User: The target is UPF0284 protein YN1551_0030 from Saccharolobus islandicus.

Target sequence: MIKEYYGAETFILNKDFAYILVIGTTDVSLIPGLTIAGATPELTHFTPAADAEYVLLGKCKSINTIPVSPTGIPTPALLTRASLSFINPLKIVVNAGSRILPKIPYIDLQGEPGKDIRKQALSMEKVNNIMENSIKLGEELSNEYELIMIGESIPAGTTTAMATLLALGYDAMDKVSSASPDNPKELKRKVVEEALRNLPTDSLQRLAKVSDPVLLGVAGTSLGFKGKILLAGGTQMTAAAAIINEFDKNKLKDITIGTTKWIVEDKFADMLSLAKQVGVKVLASMLDLSISAYEGIRAYEKGYVKEGVGAGGSAIMALVRGVSNNTLVRKIDELYSELVGSNNLHI

Starting nanobody: QVQLVETGGGLVQPGGSLRLSCTASGFTFSDYAMNWVRQAPGKGLEWLSGISYSGGSTSYADSVKGRFTISRDNAKNTLYLQMNSLQPDDTAVYFCARESGLWSDYGFDYWGQGTQVTVSS

Modelled complex:
Amino acid sequence: MIKEYYGAETFILNKDFAYILVIGTTDVSLIPGLTIAGATPELTHFTPAADAEYVLLGKCKSINTIPVSPTGIPTPALLTRASLSFINPLKIVVNAGSRILPKIPYIDLQGEPGKDIRKQALSMEKVNNIMENSIKLGEELSNEYELIMIGESIPAGTTTAMATLLALGYDAMDKVSSASPDNPKELKRKVVEEALRNLPTDSLQRLAKVSDPVLLGVAGTSLGFKGKILLAGGTQMTAAAAIINEFDKNKLKDITIGTTKWIVEDKFADMLSLAKQVGVKVLASMLDLSISAYEGIRAYEKGYVKEGVGAGGSAIMALVRGVSNNTLVRKIDELYSELVGSNNLHI
Amino acid sequence: QVQLVETGGGLVQPGGSLRLSCTASGFTFSDYAMNWVRQAPGKGLEWLSGISYSGGSTSYADSVKGRFTISRDNAKNTLYLQMNSLQPDDTAVYFCARESGLWSDYGFDYWGQGTQVTVSS
């Protein structure tokens, strides 16, 4: 039920761990054609807050609706909550720079929401704040844990991930994933090509120009942590690993990306090429959702969403502890039924 | 190229019916959930109805529930909206939209040009 790439091993994952969810927003999500044009684009800014609230509480406080698409496709936070229910790790929400703050406790990195990468994503002051405070968090976690899992929630984060990988010198054009089954590569390429014009020579200044607060928060927490790290995400985590490698070339030996089969098998992206170039190990959850009772859950098998909020990594953590595919899917269906059957469904 | 083309709009009297069609090309239609959204004069976008990729699941906004029916024919790459008991406040441009899978803000990555529906005596 777990596939291993580039020397990744599962035996290190059967330890007590903390789950760290890093949230933020980027104005790249507002660029027409990258997200919904003509809807209320500002509602995408609520995704990280709602995901964090759902993982921690099983309900959302920042939105008046449920985190389920009009046709029943749920947030990946539902998959994460289901998997973590068998482990019950400490869950820590980290605000790296979100326009909408979750109505639950969180650690603040003193960052800012990412601006349009075609101009300047972050000020150097805010980059330094994010890096310094996330490194400190990683150092503090080392006192309590030998293992952490780090997830992310940031709309349009695959576009900023591609820009980041390219700015650091990796062959990443057209290799990042999309929440859509087919992947709208042409607009992503145009946005990223414009962002990469006139890059500064300093690596941290490049990141200030073209990255996002979540990538920096994930990388900084990893740089500060002295144990083993599961980066729970998709192609965005190859960008986080690239940042980590830029500032500590020996750190990746302690880092594994934990993702979903839908990411590694995506024929419109190339997660494994990115991981190989960066030099990071990969584990993929082979969780089979086709046996779900609900079409909205089975839609993941069609390539919808694919990953987010630590869905792949949390499934891996449950699977290594002996939780079966059937048990995971039964729990996913239970949570889904509760979510769509709630009195808040109509809002 | 992804293309969505709505047809079937027009002028109808209150209480009347219309059937809108949306013909899809440039992608595998049967892999995508589809939606109808409208925009009344001077108003924002209003989500109306959604249908899963297989057609097995449907959903409706309260404002149209019981009056509108969404359906699809995957063999013909066509999405439909049957609109009954039309009222003057149903006057709007009607768009079909492809669902991206994102739950916030309805998650629609491609839209048609829209078709005008006018309900007046």

Expert: All structures and binding effects here are computed, and none has been checked by experiment.

User: What happens if the binder takes S to T at position 100, L to Y at 102 and G to Y at 107, all in CDR3?

Expert: L102 rests on target A179, while S100 and G107 only graze the target. This design is expected to be a slightly weaker binder, so the start remains the reference. Y102 reaches target T47, D51, P76 and V305, and T100 meets target S180. Binder D109 loses its hydrogen bond to S180, which may offset those gains.

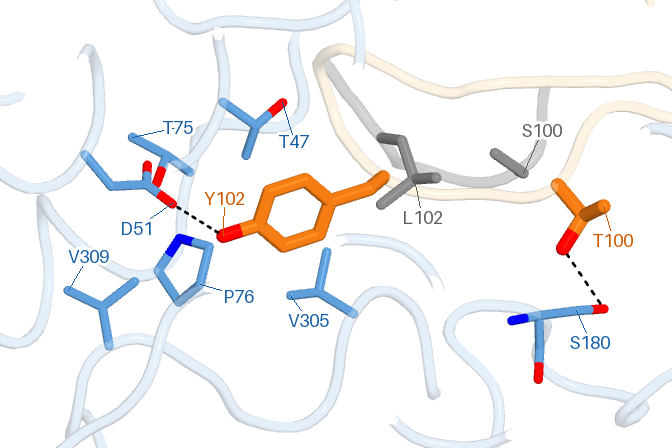
L to Y at position 102 and S to T at 100 near target D51 and S180, with old side chains gray, new ones orange and target residues blue. In every panel, a dashed line is a polar contact in that particular model; the description keeps to bonds found in a majority of the models.

User: What about D to E at position 31, W to F at 103 and F to L at 108?

Expert: In CDR1, D31 forms a salt bridge with target K302. W103 nestles among target T47, A50, I63, P67, V68 and T75, and F108 touches target I36. A far weaker binder is expected, with no reliable placement. Shrinking the well-packed tryptophan could be responsible, but the swaps cannot be separated.

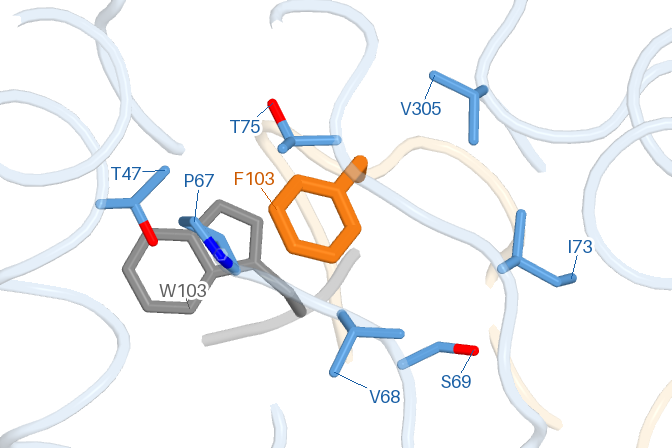
W to F at position 103 near target T47, P67 and T75, with the old binder overlaid on the new pose.

User: And L to Y at position 102, Y to T at 106 and G to P at 107?

Expert: L102 contacts target A179, Y106 lies against target P70, and G107 brushes target I36. This is expected to be a slightly stronger binder and becomes the reference. The nanobody shifts, Y102 settles against target T47, P67, V68 and T75, and binder S100 gains a backbone hydrogen bond with target S180. Aromatic packing on this largely nonpolar patch may help.

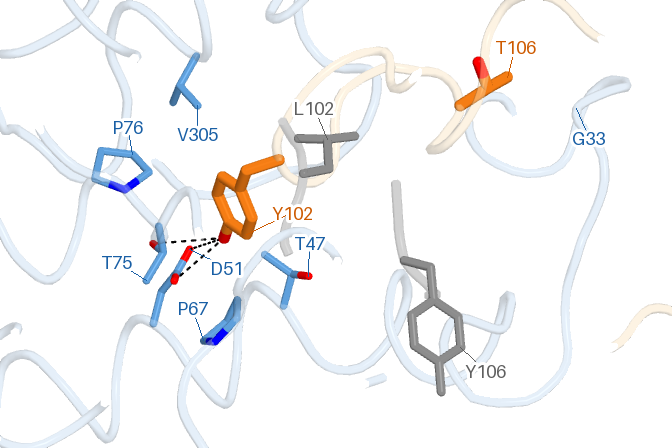
L to Y at position 102 and Y to T at 106, with target G33, T47 and P67.

User: From there, what does P to Y at position 107 do alone?

Expert: P107 has no consistent partner. The design is expected to bind about equally well, so the reference stays. In a shifted pose, Y107 lies on target L34 and T35, but hydrogen bonds to target S180 are rearranged or lost, perhaps cancelling the benefit.

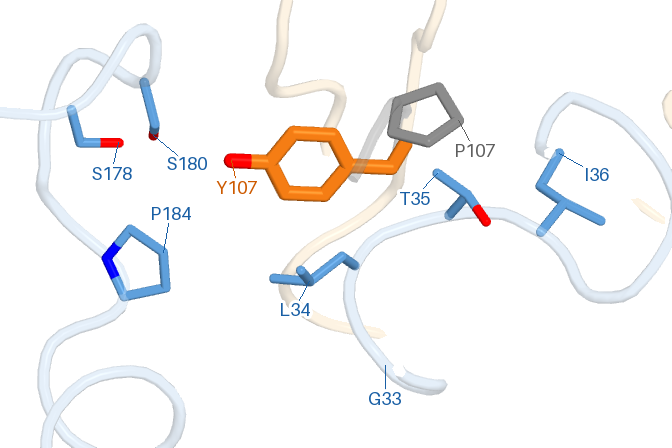
P to Y at position 107 beside target L34, T35 and I36.

User: Suppose that swap comes with S to P at position 100 and T to S at 106?

Expert: S100 pairs its backbone with target S180, T106 skims target P32 and G33, and P107 has no steady contact. The result is expected to be a much weaker binder, and its position is uncertain. Proline lacks a backbone NH and restricts loop shape, making position 100 a plausible, unproven cause.

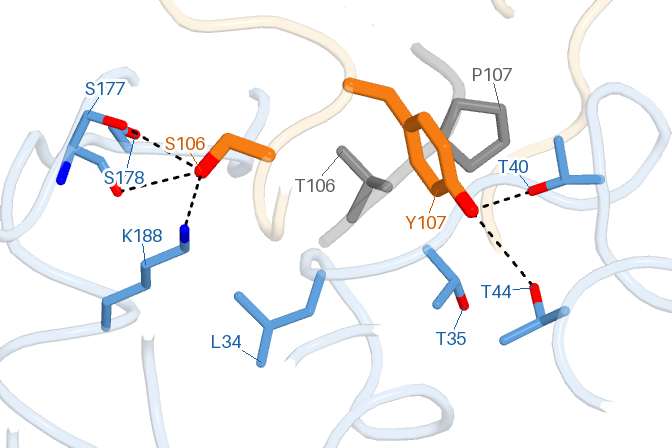
P to Y at position 107 and T to S at 106, with target L34, T35 and S178.

User: How about D to E at position 105, T to G at 106 and P to Y at 107?

Expert: D105 touches target A156 and hydrogen-bonds to target T159, while the other two make little contact. Predicted binding is essentially unchanged, and the reference holds. E105 bonds to the backbone of target A156, and Y107 meets target I36, T40 and L43. The contacts don't explain why this brings no gain.

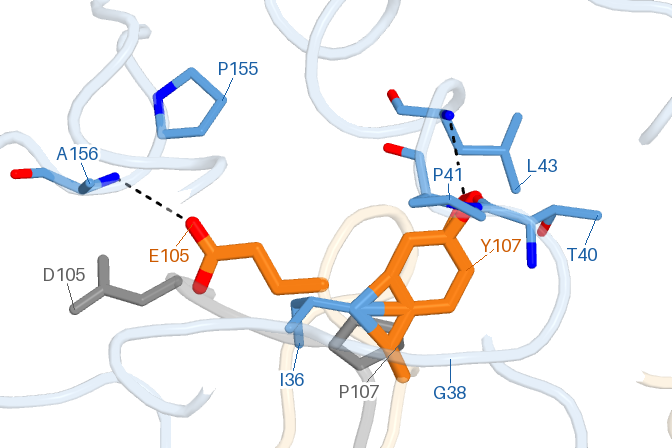
D to E at position 105 and P to Y at 107 near target T40 and A156, with the old binder overlaid on the new pose.

User: What about Y to H at position 32, S to Y at 57 and F to E at 108, one in each CDR?

Expert: Y32 hydrogen-bonds to target D182, S57 to target E295, and F108 leans on target I36 and P70. This design is expected to be a stronger binder, and all three swaps carry forward. As the pose shifts, Y57 covers target P70, T71 and G72, E108 meets target L187, and H32 makes only light contact. Tyrosine's broad ring may suit that target loop, though the credit could be shared.

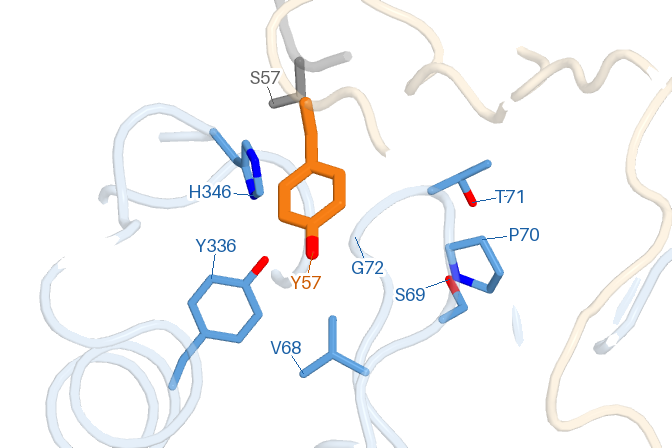
S to Y at position 57 beside target P70, T71 and G72.

User: Now consider H to Y at position 32, S to Y at 59, G to Y at 101, W to R at 103 and S to D at 104.

Expert: H32 and G101 make glancing contacts, S59 bonds to the backbone of target P70, and S104 touches target A179. W103 sits against target P67 to S69, P74 to P76 and V305. A far weaker binder is expected, without a dependable pose. Removing the tryptophan with no equivalent replacement may be costly, but five swaps obscure the cause.

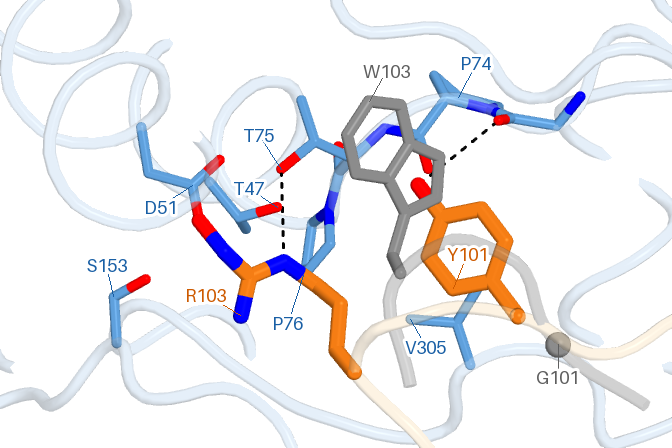
W to R at position 103 and G to Y at 101, with target D51, T75 and V305.

User: And Y to W at position 102, S to D at 104 and P to L at 107?

Expert: Y102 rests on target S69 and P70, S104 on target A179, and P107 grazes target T35. This is expected to be a comparable binder, leaving the reference in place. W102 adds target I36, A37 and I347, D104 bonds to the target backbone at A156 and G157, and L107 meets target S178 and P184. Hydrogen bonds lost between CDR2 and target E295 may balance these gains.

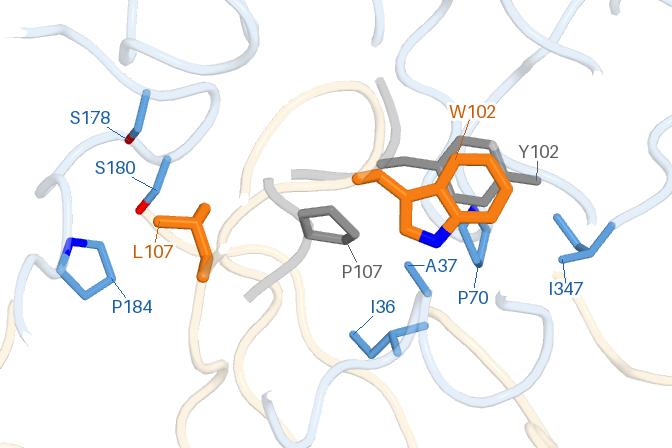
Y to W at position 102 and P to L at 107, with target I36, P70 and P184.

User: What if those three swaps join W to R at position 103 and T to G at 106?

Expert: In the reference, W103 occupies the target patch around P67 and T75, and T106 touches target A156. The combination is expected to be a slightly stronger binder and becomes the reference. The pose shifts and W102 takes over that patch, hydrogen-bonding to target D51 and T75. R103 forms a salt bridge with target E152, and L107 contacts target P32, T159 and L187. Arginine may be tolerated here because a neighboring tryptophan supplies the lost packing.

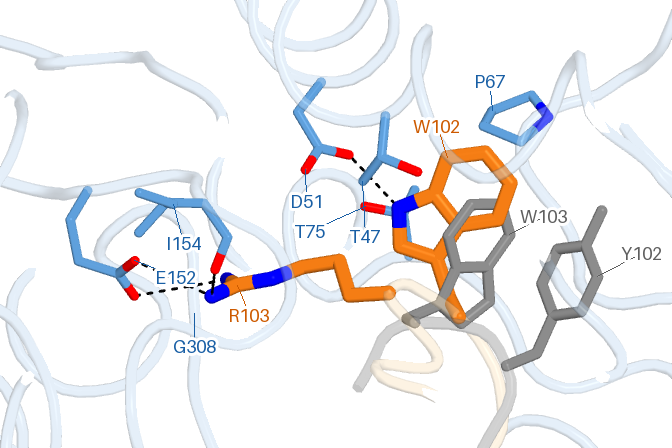
W to R at position 103 and Y to W at 102, with target D51, T75 and E152.

User: On that background, what do H to Y at position 32 and S to Y at 59 do?

Expert: H32 lies on target P181, and S59 bonds to the backbone of target P70. The pair is expected to give a weaker binder. Y32 regains hydrogen bonds to target D182, but Y59 trades its bond for packing on target P70, T71 and G72. Binder Y57 loses the latter two, suggesting that the tyrosines compete for one surface.

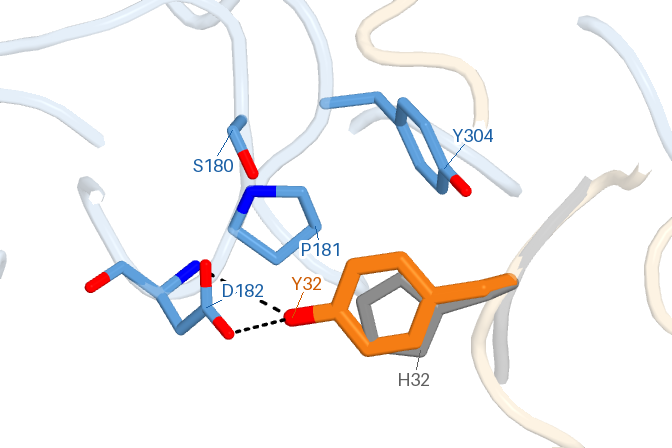
H to Y at position 32 near target P181 and D182.

User: What about G to Y at position 101 and D to T at 105?

Expert: G101 brushes target S69 and Y304, and D105 rests on target A156. A weaker binder is expected. Y101 reaches target P74, P76, A179 and V305, while T105 moves to target T35, I36 and A37. Binder framework residues V37 and L45 lose target A39, so the new loop contacts may disturb the fit elsewhere.

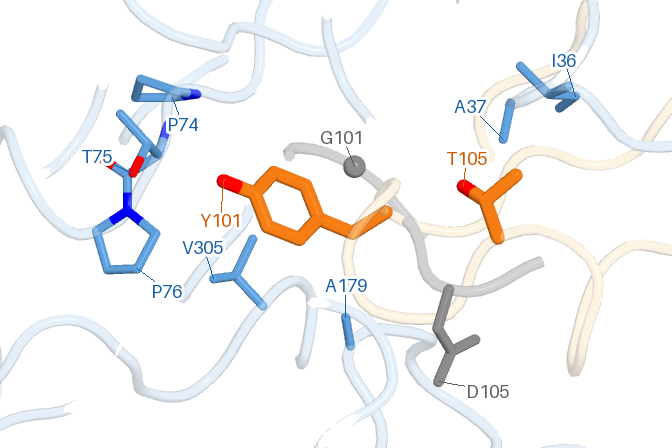
D to T at position 105 and G to Y at 101, with target I36, P74 and P76.

User: And in CDR2, S to T at position 52 with Y to S at 57?

Expert: S52 hydrogen-bonds to target E295, and Y57 covers target T71 and G72. This is expected to be a weaker binder. T52 keeps the bond, but S57 turns to target I347, and binder Y53 loses its hydrogen bond to target E295. Losing the ring at 57 is a plausible cause, though threonine may contribute.

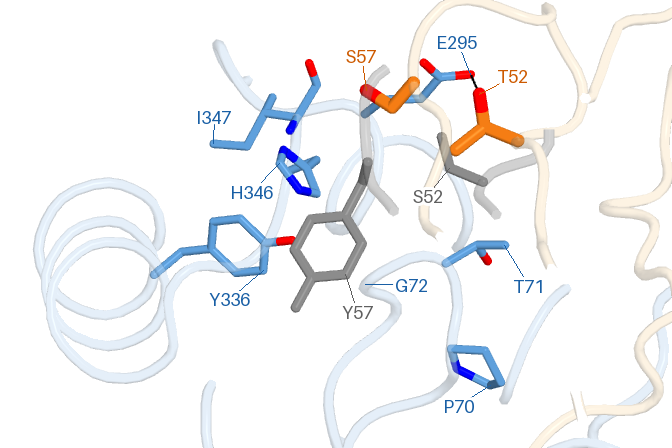
Y to S at position 57 and S to T at 52, with target T71, E295 and I347.

User: How about S to Y at position 59, D to T at 105 and E to F at 108?

Expert: S59 bonds to target P70, and D105 touches target A156. E108 hydrogen-bonds to target S178 and A179 and forms a salt bridge with target K188. The expectation is a weaker binder. In a shifted pose, Y59 meets target T71, T105 target S29 and L34, and F108 target P70. Phenylalanine cannot replace glutamate's polar network, which may explain part of the loss.

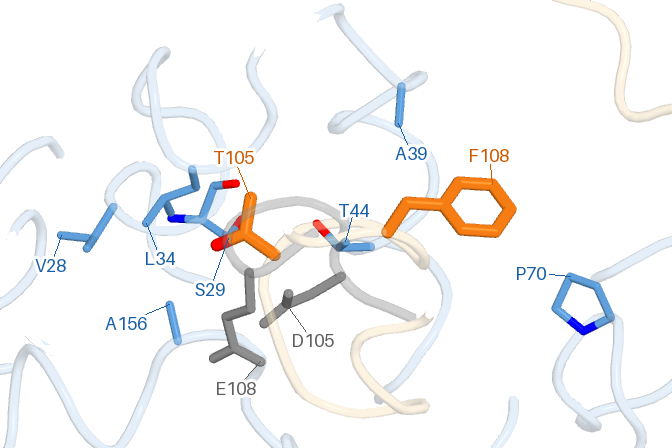
E to F at position 108 and D to T at 105 near target S29 and P70, with the old binder overlaid on the new pose.

User: What does S to Y at position 52 do alone?

Expert: S52 offers its hydroxyl to target E295. This single swap is expected to make a far weaker binder, with no trustworthy pose from which to read contacts. Serine and threonine both keep that bond, so tyrosine is probably too bulky here.

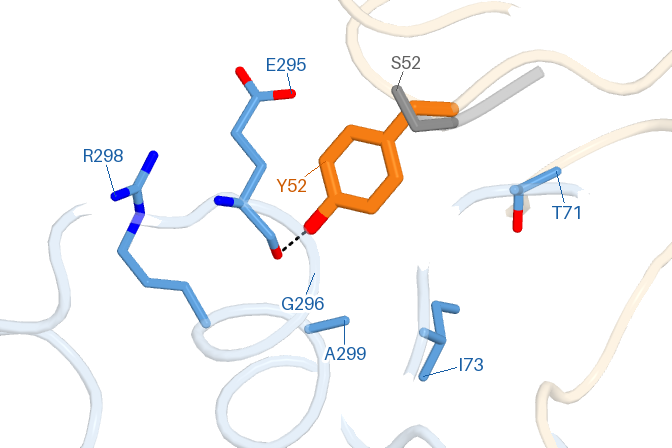
S to Y at position 52 near target T71, E295 and R298.

User: Which design comes out best, and what does this target want?

Expert: The best is the design that introduces W102 and R103 together: QVQLVETGGGLVQPGGSLRLSCTASGFTFSDHAMNWVRQAPGKGLEWLSGISYSGGYTSYADSVKGRFTISRDNAKNTLYLQMNSLQPDDTAVYFCARESGWRDDGLEDYWGQGTQVTVSS

It carries H32, Y57, W102, R103, D104, G106, L107 and E108. It is expected to be a far stronger binder than the start, with moderate confidence in the modeled interface.

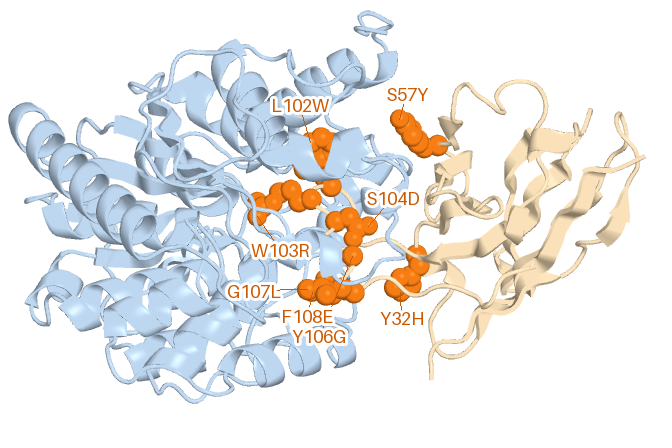
The final complex, with the target pale blue, the binder pale orange and side chains that differ from the start as orange spheres.

In CDR3, the predictions favor a large aromatic against target T47, P67, V68 and T75, supplied here by binder W102. Around it they favor complementary charges, binder R103 with target E152 and binder E108 with target K188, alongside the original bridges from binder D31 to target K302 and binder R98 to target D182.

In CDR2, they favor a small hydroxyl at 52 for target E295, tyrosine at 57 over target T71 and G72, and serine at 59.

The clearest thing to avoid is bulk at binder position 52. Proline at 100, tyrosine at 59 or 101, threonine at 105, and having no tryptophan at either 102 or 103 also look unfavorable, though that evidence comes from combined swaps.